# Designing a minibinder for an AraC family ligand-binding domain

The target is an AraC family ligand binding domain-containing protein from Pseudomonas aeruginosa. Its site consists mostly of strands and loops that mix nonpolar, aromatic and charged side chains.

Target sequence: MGSRDWIDLARDAETGIETLRAHFEGHAYDPHWHDSYLIGYTEIGVQQFNCRRRRHDSTAGQVFLVEPGEIHDGRAPIAGGFTYSMLYLQPDWLRRELRATFDDAPSDRDPGFHANLTEDPRLTLAIAQAFRVLHGRELRLLRQTALELVLERLRVHLGWREAKPFDPRLPLVALKARASPRAHS

Starting 66-residue binder: MIYDLFGLKFEVDWEDIEDEDGNKYIKAKIVVFDDDGRRILRPHTVVVPYSPDTTAESIILALLSP

A model of the two together, with the target as the first chain:
């Protein structure tokens, strides 16, 4: 853990959306995956990550998009590290909001991102505005408008994936078959 | 276990798990609290490949990583 690293983390009680702004220097993160959709952008520096067997270099203004269960890593390839802002979106929330917002959103499919990295200044701005409103705990009307703009722009980056049962090769299936809890201390 | 980092408290519980092919992983549940003891995030699950070098700090960094 670097001495210049910092985070700023919050949760919006009304929507349940969680916001993280962070700065990291000199780190390499092991491959991992989350139970959330991650949408965000790089503010300063370069964050390098591998996802979908491709390397990505996210620089200032670029949007990164990661689906639940997508294996990815991360690192700061240059001195000075990088700063980013991102939202953790729960899968059920995102499905509900897309169905509420778009008449053509299928009810039996999950949203997925066409790419893990994109340069779309309108999406960057929408995410940044939603971040500010959610992180600063703004009035409800401001939240709704900001999130609608995110969803409207995000749609051009979405595909629809088969709603799938738990993958038997993923840890949840393995947990039922062979797992033993271990104490941490 | 509670881990103090970034001025916050992270409660990390994890377990070793295997998939059907015998590949090992660590599945972690993470809960984050502020200085006042208020829960900040919903419980998150993060999964990493198994390693004997895994620490609570490495799991916390995985949660915070894009």

All structures and binding effects here are model predictions, so experiments might show otherwise. Each trial swaps binder residues in the current lead, the best design so far, and only improvements carry forward.

## Trial 1: Asn23→Lys and Ala62→Tyr

Problem: Asn23 has no steady contact, while helix residue Ala62 touches target His32 and hydrogen-bonds through its backbone to His32 and His34. Do these swaps affect binding at all?

Solution: Yes, predicted binding weakens greatly. Tyr62 meets target Tyr29 and His32 but loses those bonds. Crowding is plausible, though neither swap is isolated.

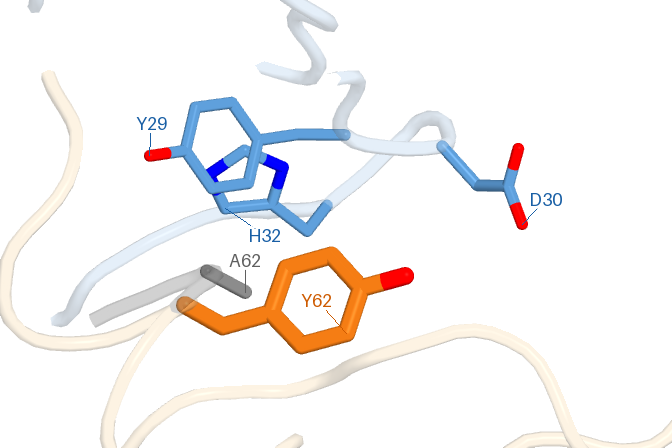
Ala62→Tyr, old side chain gray and new orange, with target Tyr29, Asp30 and His32 in blue. In every panel, a dashed line is a polar contact in that particular model; some don't hold up in repeat predictions, and the text doesn't count them.

## Trial 2: Val46→Ala

Problem: Val46, on the fourth strand, grazes target His32, Trp33 and His34. Is the alanine variant a stronger or weaker binder than the current lead?

Solution: Weaker, by prediction. Ala46 only brushes Trp33. Valine favors strands, so it may steady this one as it pairs with the target's backbone.

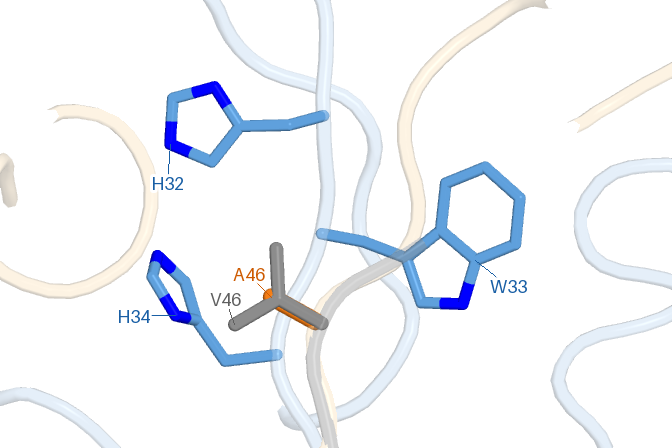
Val46→Ala with target His32, Trp33 and His34.

## Trial 3: Glu20→Leu

Problem: Loop residue Glu20 just reaches target Arg178. Does leucine strengthen or weaken the complex?

Solution: Neither, as modelled. Leu20 skims target Ala174 and Arg178, probably too lightly to matter.

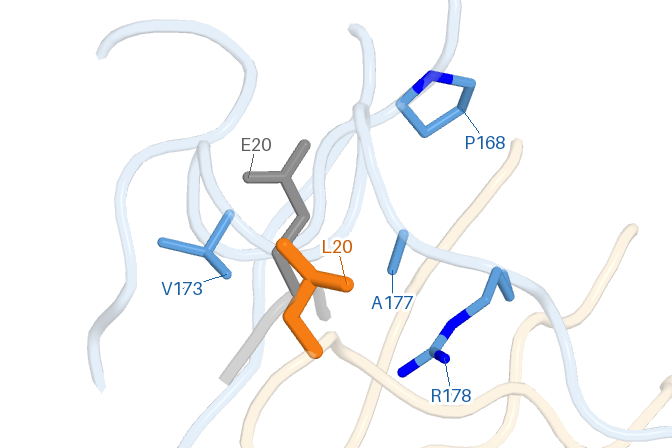
Glu20→Leu with target Val173, Ala177 and Arg178.

## Trial 4: Ile26→Glu

Problem: Ile26, on the third strand, has no lasting target contact. How does the glutamate variant stack up against the current lead?

Solution: Roughly level in predicted binding. Glu26 also finds no partner, which likely explains the tolerance.

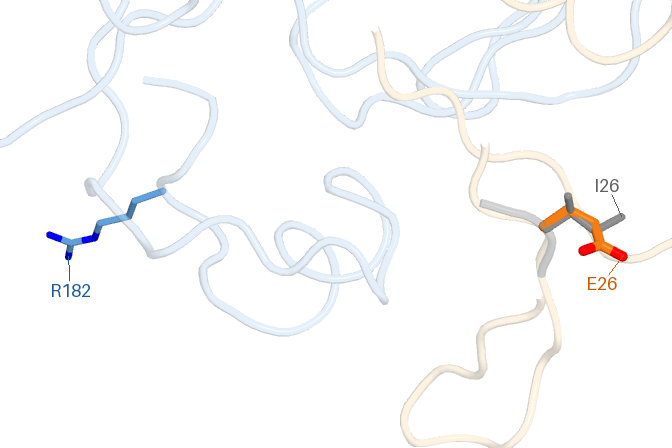
Ile26→Glu with target Arg182.

## Trial 5: Leu5→Phe and Glu15→Asp

Problem: In the first two strands, Leu5 rests on target Met1 and Glu15 has no steady contact. What is the expected outcome?

Solution: Probably unchanged binding. Phe5 still meets Met1 and Asp15 stays unengaged, so both seem to preserve the old roles.

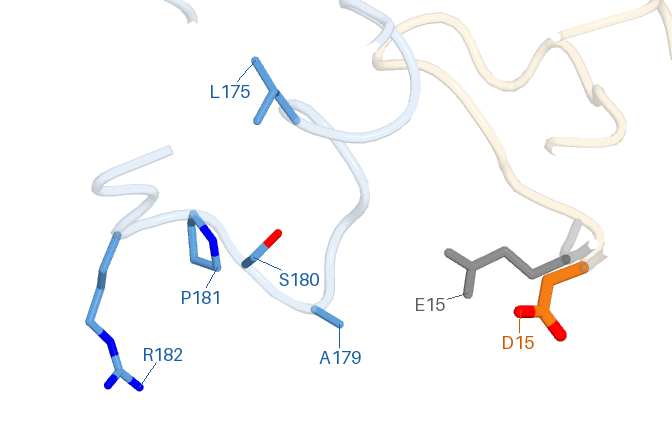
Glu15→Asp with target Leu175, Pro181 and Arg182.

## Trial 6: Arg42→Asp

Problem: Loop residue Arg42 forms a salt bridge with target Asp35, hydrogen-bonds to Ser36 and touches Gln90, while its backbone bonds to target Glu18. Does reversing its charge do anything to binding?

Solution: Yes, it weakens predicted binding. Asp42 pairs with target Arg11 and bonds to Gln90, but gives up Asp35 and Ser36. Those losses, plus repulsion from nearby target Glu18, probably outweigh the gains.

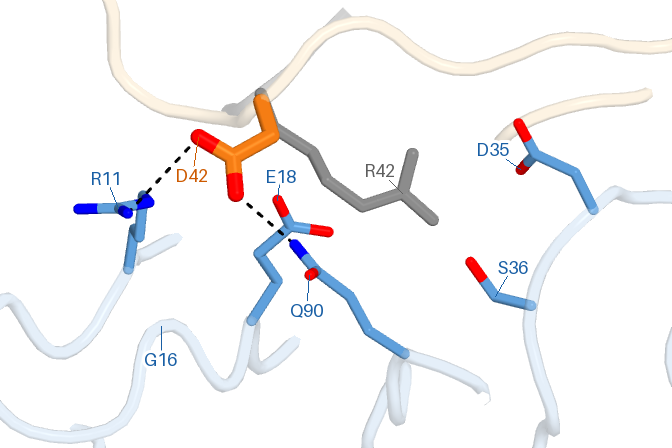
Arg42→Asp with target Arg11, Glu18, Asp35, Ser36 and Gln90.

## Trial 7: Leu8→Tyr

Problem: Leu8, on the second strand, lies against target Ile7. Is the tyrosine variant a stronger or weaker binder?

Solution: Stronger, by prediction, and it becomes the current lead. Tyr8 keeps Ile7, reaches target Leu9 and hydrogen-bonds to its backbone. Binder Arg42 also gains a salt bridge with target Glu18, while binder Val32 loses Leu9. Tyrosine likely suits this target strand by offering a ring to its nonpolar side chains and a hydroxyl to its backbone.

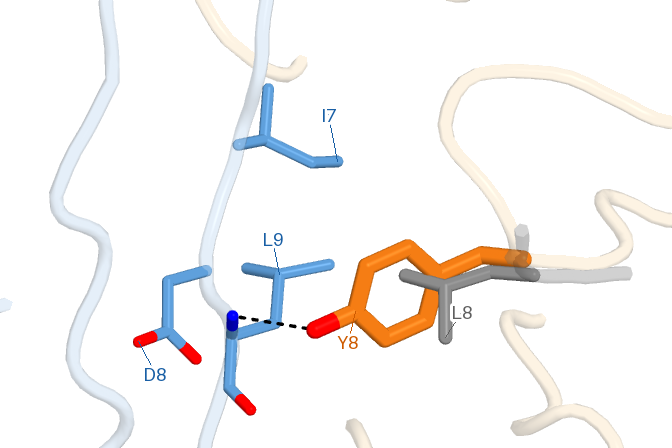
Leu8→Tyr with target Ile7, Asp8 and Leu9.

## Trial 8: Tyr25→Phe and Lys27→Arg

Problem: On the third strand, Tyr25 contacts target Trp33 and Pro171, and Lys27 contacts target Pro168. Do the swaps strengthen or weaken the complex?

Solution: Neither, in the model. Phe25 retains only Trp33, and Arg27 moves to target Arg169. Keeping a ring and a positive charge may suffice.

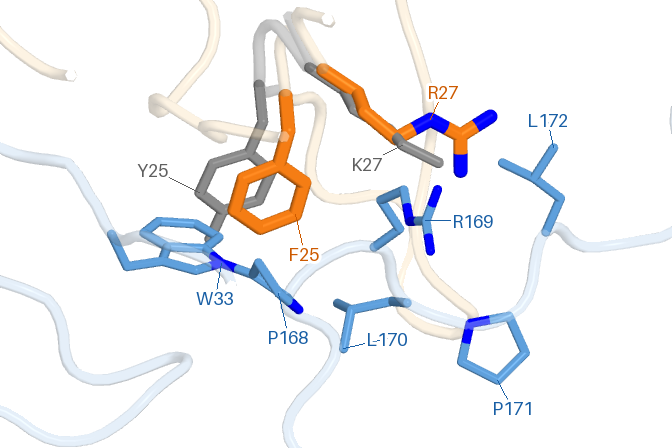
Tyr25→Phe and Lys27→Arg with target Trp33, Pro168, Arg169 and Pro171.

## Trial 9: Leu64→Lys

Problem: Helix residue Leu64 nestles among target Ile7, Leu9, Leu20 and Phe24. How does the lysine variant compare with the current lead?

Solution: Far behind in predicted binding. Lys64 hydrogen-bonds to target Tyr29 but loses Leu9 and Leu20. Burying a charge in this oily pocket probably costs much more than the bond repays.

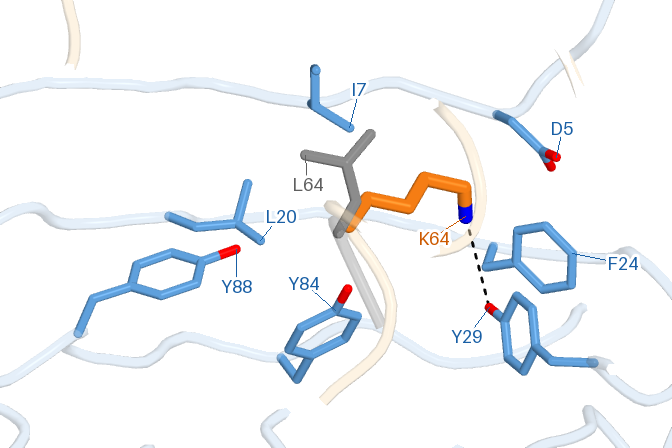
Leu64→Lys with target Ile7, Leu20, Phe24 and Tyr29.

## Trial 10: Leu61→Met

Problem: Helix residue Leu61 leans on target Met1, Phe24 and Tyr29. What outcome is expected with methionine?

Solution: Probably unchanged binding. Met61 trades target Met1 for His27 and keeps Phe24 and Tyr29, apparently an even exchange.

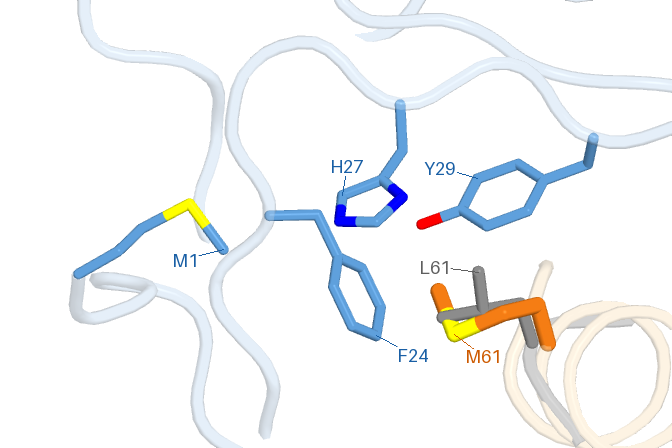
Leu61→Met with target Met1, Phe24, His27 and Tyr29.

## Trial 11: Glu15→Gln and Ala62→Gln

Problem: Glu15 lacks a steady partner, while Ala62 sits against target His32, its backbone bonded to His32 and His34. Do these swaps change binding at all?

Solution: Yes, computed binding weakens. Gln62 keeps those bonds and adds others to target Asp30 and His32, so its contacts don't explain the drop. Position 62 may prefer a small residue, though Gln15 could contribute.

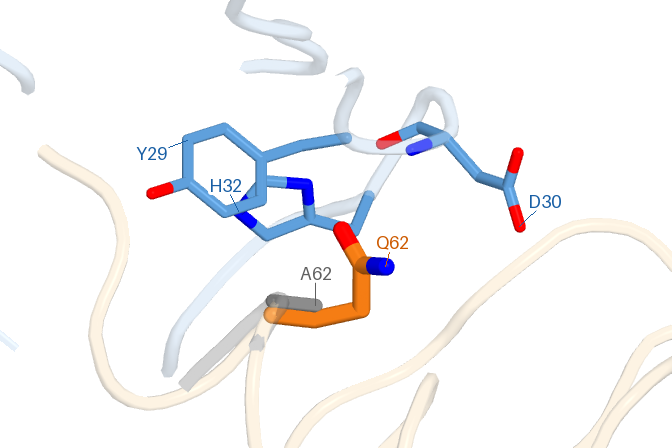
Ala62→Gln with target Tyr29, Asp30 and His32.

## Trial 12: Glu18→Gln

Problem: The binder's own Glu18, on its second strand, makes no consistent contact. Is the glutamine variant stronger or weaker?

Solution: Neither, with predicted binding about on par. Gln18 only grazes target Arg169, suggesting that this charge matters little.

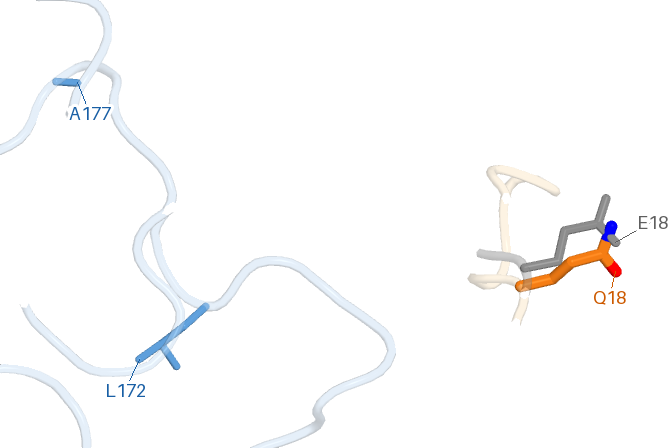
Glu18→Gln with target Leu172 and Ala177.

## Trial 13: Ala62→Tyr and Leu64→Ile

Problem: In the helix, Ala62 adjoins target His32, and Leu64 contacts target Ile7, Leu9, Leu20 and Phe24. Do the swaps strengthen or weaken the complex?

Solution: They greatly weaken the modelled complex. Tyr62 again loses the backbone bonds to target His32 and His34, and Ile64 loses Leu9. The resemblance to trial 1 points toward tyrosine's bulk, but isoleucine's share is unknown.

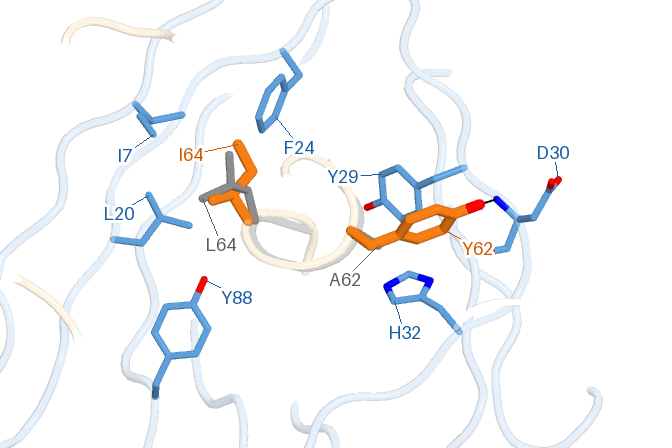
Ala62→Tyr and Leu64→Ile with target Ile7, Leu20, Phe24, Tyr29 and His32.

## Trial 14: Ile40→Val and Leu41→Met

Problem: In a binder loop, Ile40 touches target Leu9 and Ala10, and Leu41 touches target Leu9 and Glu18. How does this variant stack up?

Solution: Ahead in predicted binding, so both swaps join the current lead. The two positions keep their partners, and Met41 also reaches target Tyr88. Nearby, binder His44 and Thr45 gain hydrogen bonds to target Ser36 and Asp35, respectively. A smaller residue beside a more flexible one may seat the loop better, though neither earns separate credit.

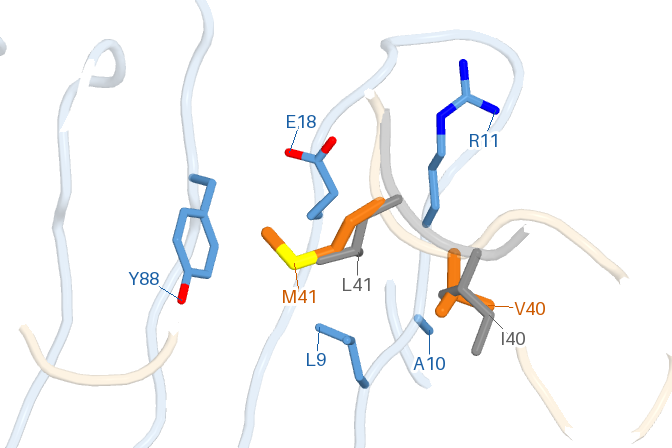
Ile40→Val and Leu41→Met with target Leu9, Ala10, Glu18 and Tyr88.

## Trial 15: Arg39→Tyr and Leu63→Asn

Problem: Loop residue Arg39 brushes target Arg11, and helix residue Leu63 bonds through its backbone to target Tyr88. What is the expected outcome?

Solution: Probably diminished binding. Tyr39 settles against Arg11 and Asn63 keeps the Tyr88 bond, but binder Ala62 loses its bond to target His34. Asparagine may unsettle the helix, although either swap could be responsible.

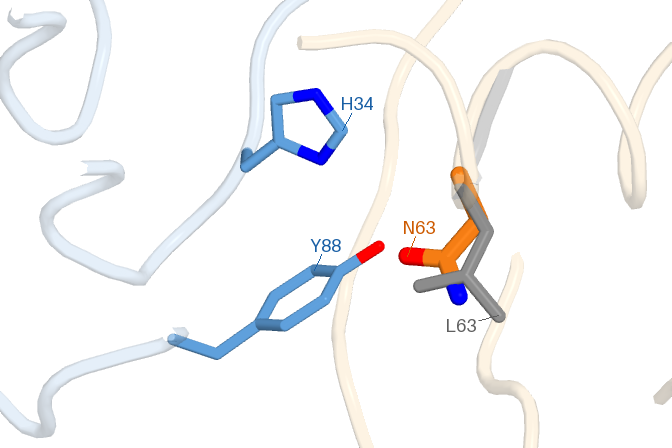
Leu63→Asn with target His34 and Tyr88.

## Trial 16: Ile17→Val and Glu18→Ile

Problem: On the second strand, Ile17 touches target Leu172, while binder Glu18 has no steady partner. Do these swaps do anything to binding?

Solution: Not really, they are predicted to be neutral. The binder shifts, with Val17 meeting target Pro171 and Ala174 and Ile18 skimming the same stretch. These contacts appear interchangeable.

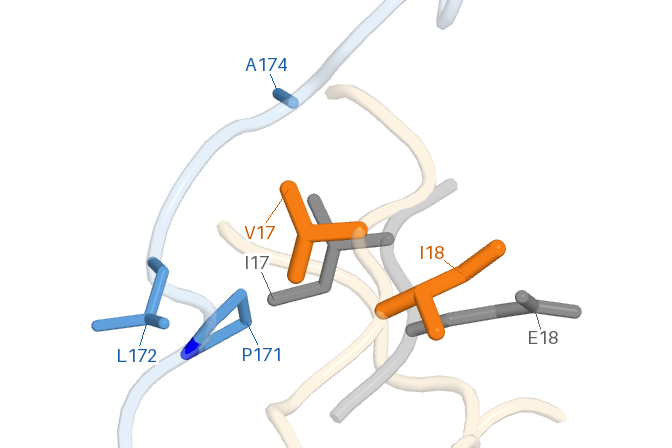
Ile17→Val and Glu18→Ile with target Pro171, Leu172 and Ala174.

## What this target wants

The best design carries Leu8→Tyr, Ile40→Val and Leu41→Met, and is predicted to bind better than the start.

Final sequence: MIYDLFGYKFEVDWEDIEDEDGNKYIKAKIVVFDDDGRRVMRPHTVVVPYSPDTTAESIILALLSP

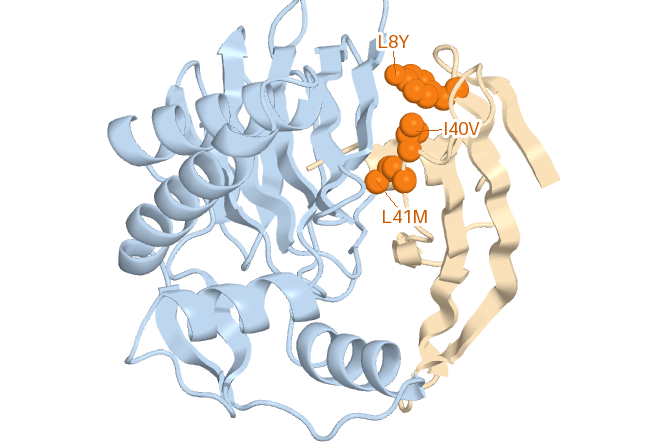
The final complex, target pale blue and binder pale orange, with changed side chains as orange spheres.

The predictions favor covering target Ile7 and Leu9 with binder Tyr8, which also bonds to the target's backbone, and the nonpolar Val40 and Met41 pair. Beside acidic target Glu18 and Asp35, they prefer arginine to aspartate at binder position 42. Binder Thr45 and Val47 pair backbone to backbone with target Asp35 and Trp33, and valine fares better than alanine between them.

In the binder's helix, the predictions favor leucine or methionine at 61, small alanine at 62 and nonpolar leucine at 64. They argue against lysine at 64 and, less certainly because the swaps come paired, against bulk at 62 or combining Tyr39 with Asn63. Swaps at binder positions with little target contact, such as 18, 20 and 26, offer no predicted gain.